Minibinder designs against a LuxR C-terminal-related transcriptional regulator

The target was a LuxR C-terminal-related transcriptional regulator from Actinomycetes.

Target sequence: MLDALLSNIRKPPSALLDNLSAQDLQLWTLLATGMETGDIAHRMLVSERTAKRMVAALLHKLGVSNRIAAAALAGRYRLLDDVAEPGRIS

Starting binder sequence: SPESEAEAEAGLAEIKEILSGKSEKTQKDLEKASATFKREKTWEAANGVIDVVFDVVDDESAHVEAYGQLLNASPSEGIAALADFAREQLQ

The two are predicted to dock like this:
């Protein structure tokens, strides 16, 4: 029985996921890959001012105060299992 | 409501005073966003004012804390809260 191994799998609280839109999840993924605000703005077709506000709103919904903590949460919940890690070459 | 709209107009005036020492571009952007909000009174218009203030107070942790005070507010109540934020950060 692999119960001990399964105890290391973390699931996000359902209340958290219920409050996140598809756009929120996209933004969270971009932050978790280390994308800078200017590149986020370009990807999402908004100004940098708007991107900063969108990031702040997402961070508030996640209960964290900065994007580094948001990236850590993404790792805990395995939100990036299907995406290549930026800057992880050699 | 008329009461929250009066608070928002006072808030916009306070933000204008607080930002009066900033660049001409910042003051012009604020006047444009403020006029749009006074006309429309929507969250989309309020976001224009928020964006100018957040550009001046360029601190991610402060933005997150401020956004928590905007949660579940009407657009007018949000502008009033934004004025408090600007005063706390810039005065």

All structures were computer-generated, and effects on binding were predicted from them rather than measured.

Design 1. The replacement D55Y was made in helix 3 of the starting binder, the initial baseline. There, D55 lay against target R49 and formed a salt bridge with it. The change was expected to hurt binding. The tyrosine still rested on R49, but the salt bridge was gone, which suggested that a neutral ring could not make up for the missing negative charge.

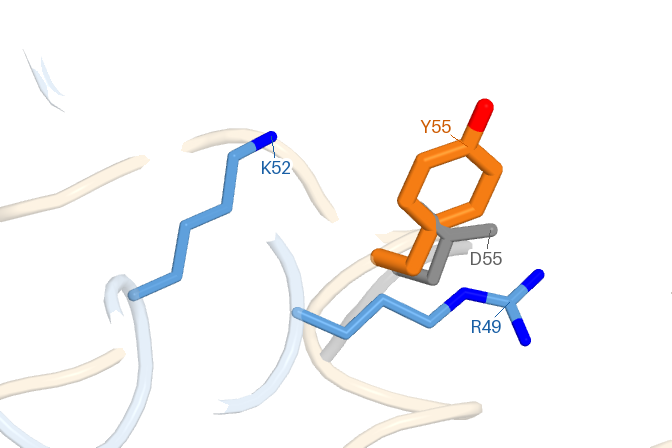
D55Y beside target R49 and K52, with the old side chain in gray, the new one in orange and target residues in blue. Each close-up shows one of several predicted models, with close polar atoms joined by dashes; the description keeps to bonds found in a majority of the models.

Design 2. D55H exchanged the same aspartate, the partner of target R49, for histidine. By the model, this binder was far less likely to bind than the baseline, and it had no reliable placement on the target. Histidine, like tyrosine, offered no negative charge to the arginine, although that did not explain why it fared so much worse.

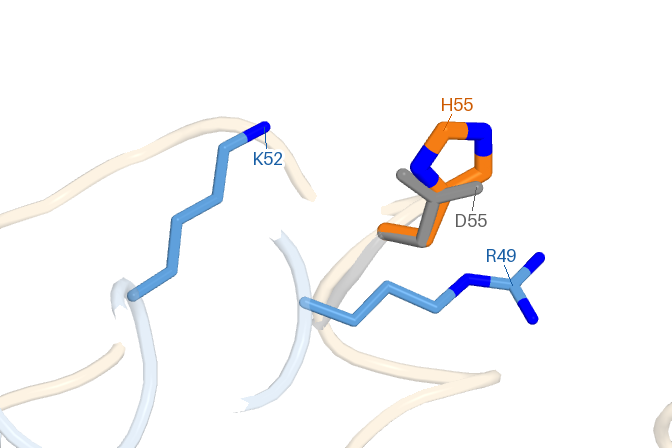
D55H overlaid on the baseline pose, with target R49 and K52.

Design 3. S61E was made in binder helix 4, where the serine formed a hydrogen bond to the backbone of S65 in a target loop. Predicted binding was improved. The glutamate lay against S65 and hydrogen-bonded to target N66, so its longer reach probably let it engage more of the loop. The baseline now included S61E.

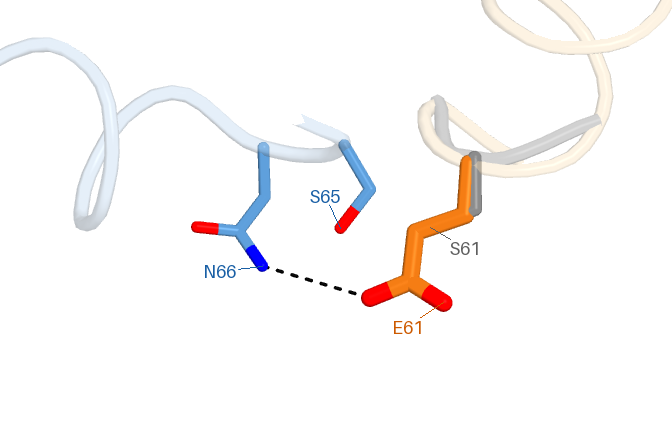
S61E with target S65 and N66.

Design 4. N47E placed an acid in binder helix 3, at an asparagine that rested against target R53. The model rated this design less likely to bind than the baseline. The glutamate kept the contact and even added a salt bridge to R53, so the contacts did not account for the result. One possibility was that R53, already paired with binder D51, had little to gain from a second acid.

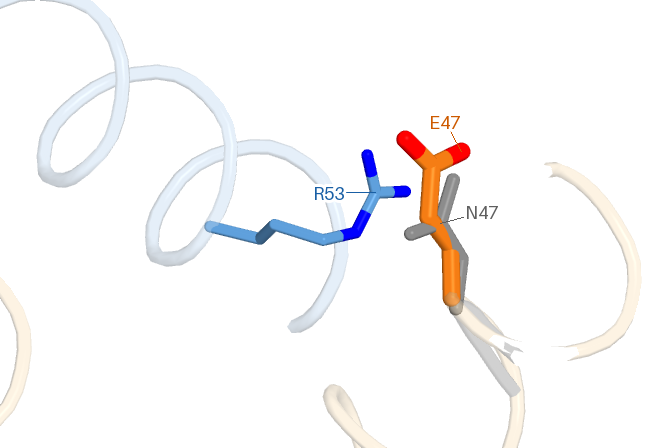
N47E with target R53.

Design 5. I50V/V52I/E60Q/L71Y changed four binder positions. In helix 3, I50 leaned on target R53 and V52 grazed target R49, while L71, in a loop, met target H60. E60, in helix 4, lay against target L59 and held target R67 through both a salt bridge and a hydrogen bond to its backbone. Predicted binding was sharply reduced, and no convincing complex emerged. Removing the charge that paired with R67 was a plausible cause, but the four replacements could not be judged separately.

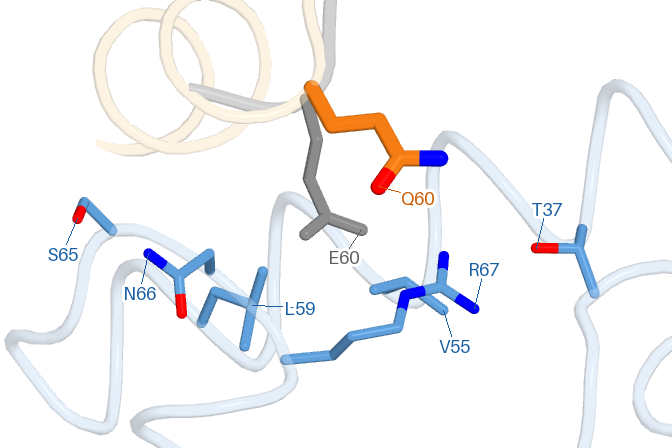
E60Q overlaid on the baseline pose, with target T37, V55, L59, S65, N66 and R67.

Design 6. D51E/E60R/E61Q/Y67H altered binder helices 3 and 4. D51 touched target R49 and formed a salt bridge with target R53, E60 paired with target R67, E61 engaged target S65 and N66, and Y67 covered target R53 and A57. The set was expected to hurt binding badly, and the model could not settle on a pose. An arginine at binder position 60 may have been repelled by target R67, though any of the other replacements could have contributed.

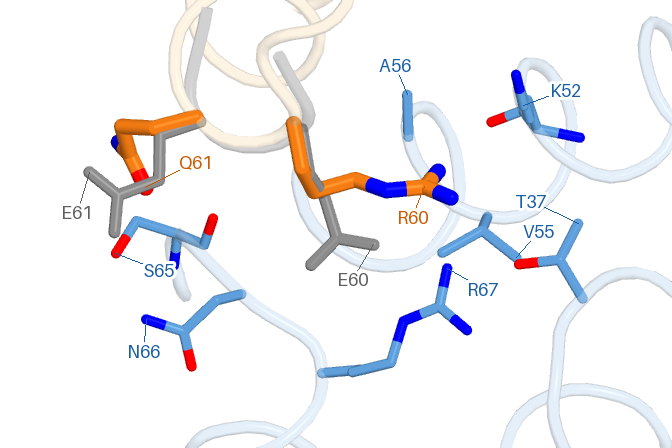
E60R/E61Q overlaid on the baseline pose, with target T37, K52, V55, A56, S65, N66 and R67.

Design 7. E61R/V64I/Y67F/L71D ran along binder helix 4 and into the following loop. E61 contacted target S65 and N66, and V64 nestled among target A56, L59, H60 and S65. Y67 lay on target R53 and A57, and L71 on target H60. This binder was much less likely to bind, by the model, and its position on the target was uncertain. Reversing a charge, enlarging the valine and turning a leucine contact into an acid were all possible causes.

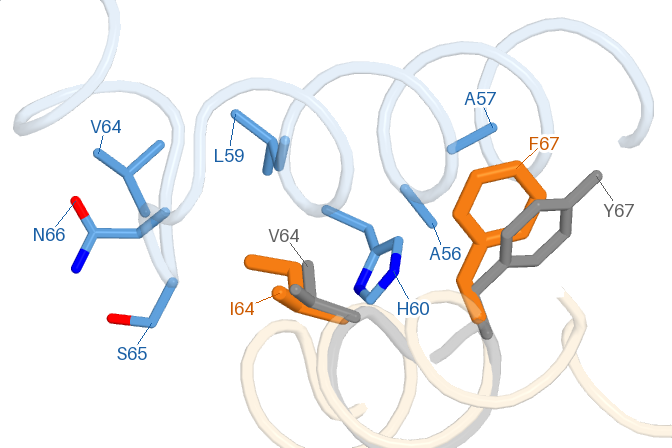
V64I/Y67F overlaid on the baseline pose, with target A56, A57, L59, H60, V64, S65 and N66.

Design 8. A81I enlarged an alanine in binder helix 5 that had no consistent contact with the target. Predicted binding was essentially unchanged. The isoleucine also stayed clear of the target, which probably explained the lack of effect, and the baseline kept its alanine.

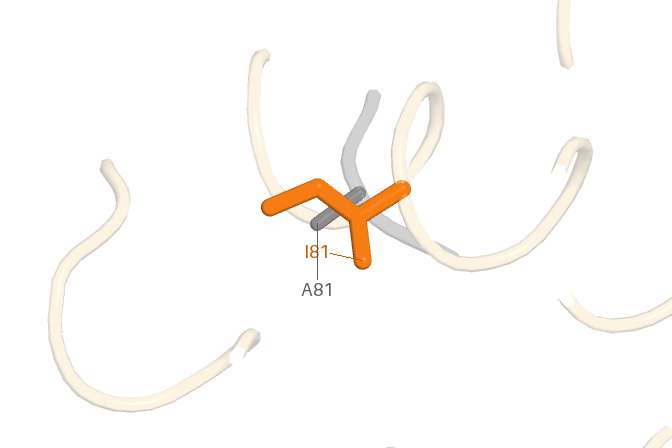
A81I, with no target residue near enough to be drawn.

Design 9. E60V put a small, branched hydrocarbon in place of the binder glutamate that touched target L59 and paired with target R67. Predicted binding fell steeply, and the model found no dependable pose. Valine could form neither the salt bridge nor the side-chain hydrogen bond to the backbone of R67. As a lone replacement, it suggested that nonpolar contact was no substitute for those interactions.

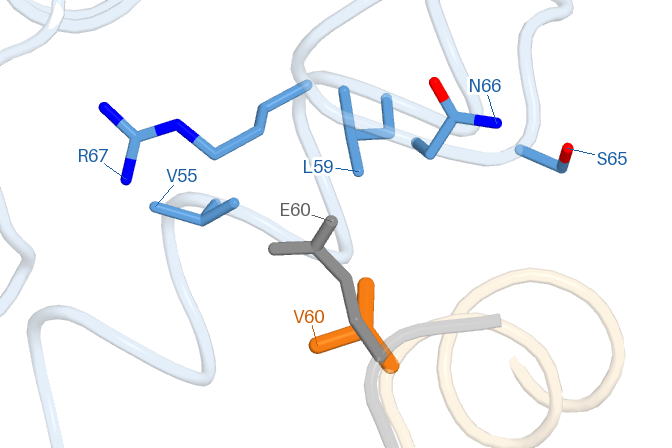
E60V with target V55, L59, S65, N66 and R67.

Design 10. E60K reversed the charge of the same binder residue, the partner of target R67. By the model, binding became far less likely, with no well-defined complex. Lysine had the length to reach the site, but it would have brought a positive group toward the arginine and could not accept a backbone hydrogen bond. A long polar side chain was apparently not enough.

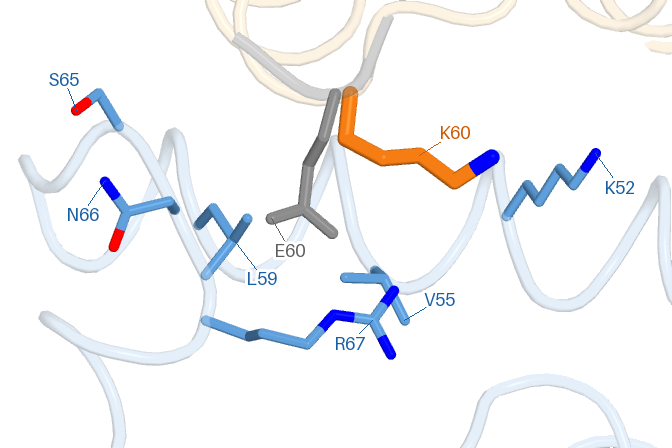
E60K overlaid on the baseline pose, with target K52, V55, L59, S65, N66 and R67.

Design 11. K22L/D55K/V64I/Y67F combined one binder loop position, which had no lasting target contact, with three at the interface. D55 formed salt bridges with target R49 and K52 in this baseline, V64 sat among target A56, L59, H60 and S65, and Y67 met target R53 and A57. The combination was expected to hurt greatly, and it yielded no trustworthy pose. A lysine facing two positive residues was a likely liability, in keeping with designs 1 and 2. V64I/Y67F was never tried on its own, so its share remained unknown.

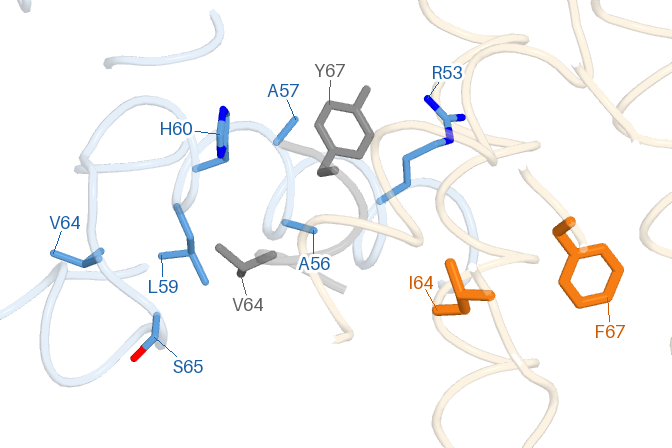
V64I/Y67F overlaid on the baseline pose, with target R53, A56, A57, L59, H60, V64 and S65.

Design 12. E60A trimmed the binder glutamate to a methyl group, removing the atoms that bonded to target R67. Predicted binding was greatly reduced, and the binder again lacked a reliable placement. Alanine is small, neutral and comfortable in a helix, so crowding or repulsion was an unlikely explanation. The simplest reading of all three single replacements here was that the interface depended on the glutamate's own interactions.

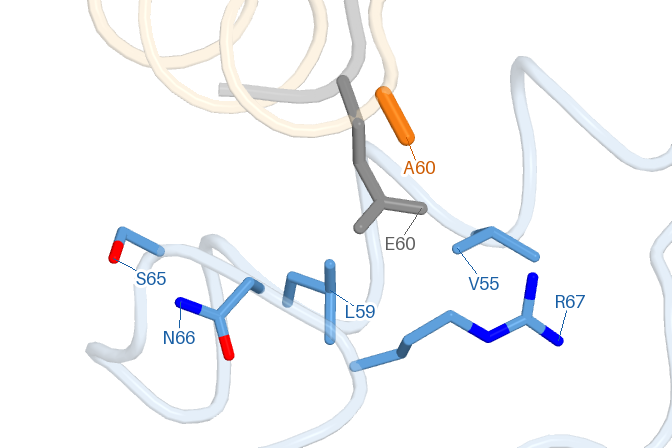
E60A with target V55, L59, S65, N66 and R67.

Design 13. E61G removed the binder side chain that lay on target S65 and hydrogen-bonded to target N66. The model made this design much less likely to bind. Glycine only brushed S65, and the bond to N66 was lost. Both serine and glutamate had offered the target loop a polar side chain, which glycine lacked. Its flexibility may also have loosened helix 4 right beside binder E60.

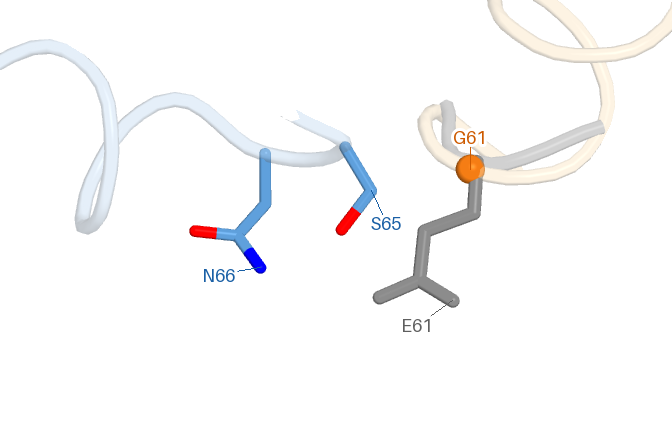
E61G with target S65 and N66.

Design 14. K16E/E17R/K22Q/K32A changed two residues in binder helix 1, one in the next loop and one in helix 2, none in steady contact with the target. Together they were expected to help binding. The new residues made no steady contacts either, so the interface gave no direct explanation. The set made the binder more negative overall, which may have suited a site rich in arginine and lysine, but no single replacement could be credited. All four joined S61E in the baseline.

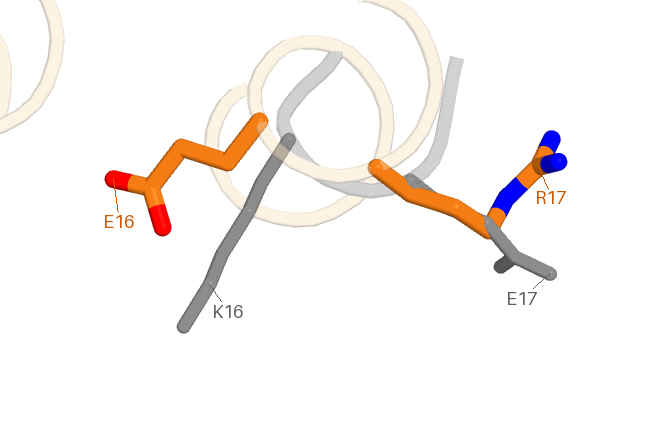
K16E/E17R, with no target residue near enough to be drawn.

Design 15. D51E/F54Y/E61I/H63N touched binder helices 3 and 4. D51 lay against target R49, hydrogen-bonded to target T50 and formed a salt bridge with target R53. F54 skimmed target R53 and A56, H63 skimmed A56, and E61 rested on target S65, now without the bond to N66. Predicted binding dropped far below the baseline, and the pose was unresolved. Lengthening the aspartate may have upset its close fit, or isoleucine may have been a poor match for the polar loop, but neither was tested alone.

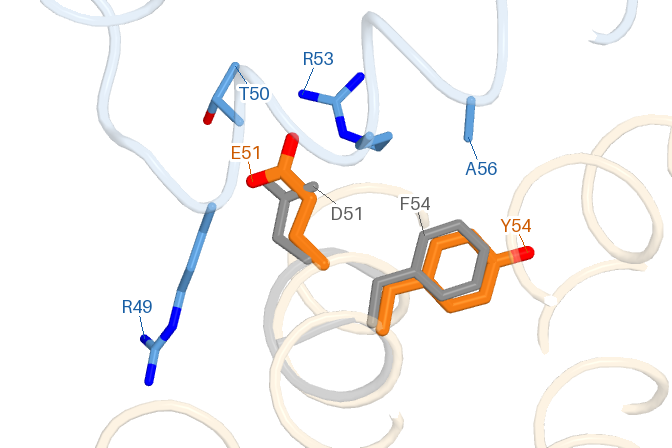
D51E/F54Y overlaid on the baseline pose, with target R49, T50, R53 and A56.

Design 16. Y67M replaced the tyrosine in binder helix 4, which in this baseline spread over target R53, A56, A57 and H60. By the model, the new design was more likely to bind. Methionine kept the contacts with A56, A57 and H60 and gave up R53, while binder E60 gained a contact with target N66. A flexible nonpolar chain may have fitted the two alanines better than a rigid ring, letting the helix settle against the target loop. Y67M was carried into the baseline.

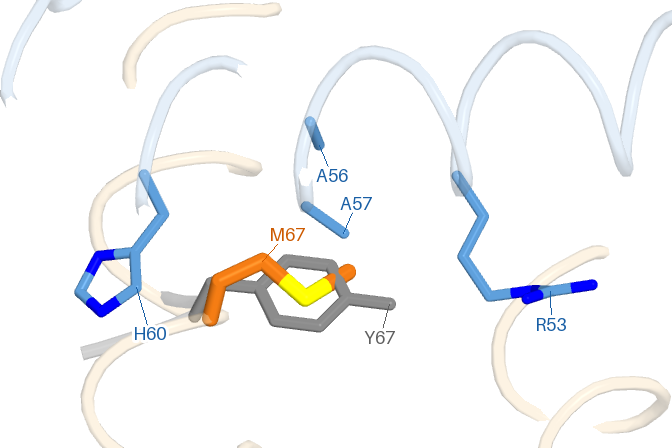
Y67M with target R53, A56, A57 and H60.

Design 17. V64L added one carbon to the binder valine seated among target A56, L59, H60 and S65. This was expected to hurt binding severely. The binder adopted a different pose, in which the leucine met target K52, V55 and R67 instead. The original seat was probably too tight for a longer side chain, and the baseline retained its valine.

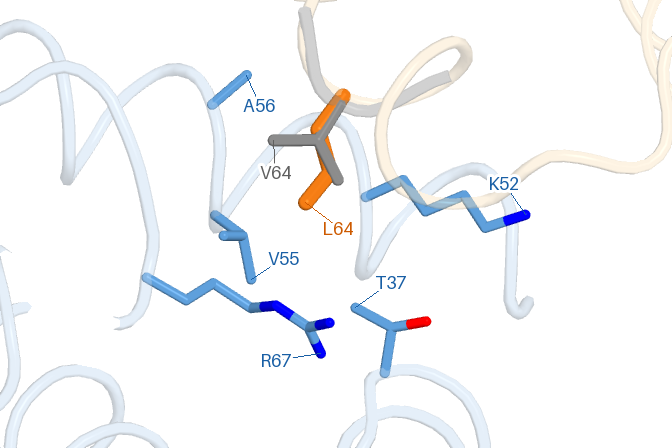
V64L, with the old binder overlaid on the new pose and target T37, K52, V55, A56 and R67 drawn.

The best design overall was design 16, which carried K16E/E17R/K22Q/K32A/S61E/Y67M. Its interface was modelled with confidence, and its predicted binding was greatly improved over the start.

Final binder sequence: SPESEAEAEAGLAEIERILSGQSEKTQKDLEAASATFKREKTWEAANGVIDVVFDVVDDEEAHVEAMGQLLNASPSEGIAALADFAREQLQ

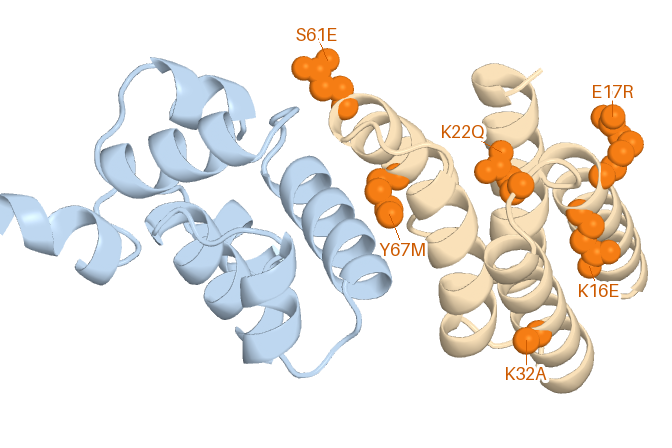
The final complex, with the target in pale blue, the binder in pale orange and side chains that differ from the start as orange spheres.

The predictions favored a binder that met this target's positive residues with well-placed acids. The clearest cases were binder E60, paired with target R67, and binder D55, paired with target R49 and K52. Binder D29 also formed a salt bridge with R49, and binder D51 engaged target T50 and R53, though neither was tested alone. At binder position 61, glutamate was preferred against target S65, ahead of serine and far ahead of glycine.

On the patch formed by target A56, A57, L59 and H60, the predictions favored nonpolar side chains of modest size: a compact valine at binder position 64 and a flexible methionine at 67. Binder L71 added contact with target H60, while binder N47, I50 and F54 lay against target R53. Away from the interface, one set of replacements that lowered the net charge was also favored, for uncertain reasons.

The changes to avoid, by the model, were removing or reversing the charge at binder positions 55 and 60, placing glycine at 61, and enlarging 64 to leucine. Glutamate at binder position 47 was also disfavored despite its extra salt bridge, so adding an acid beside an arginine did not by itself improve predicted binding.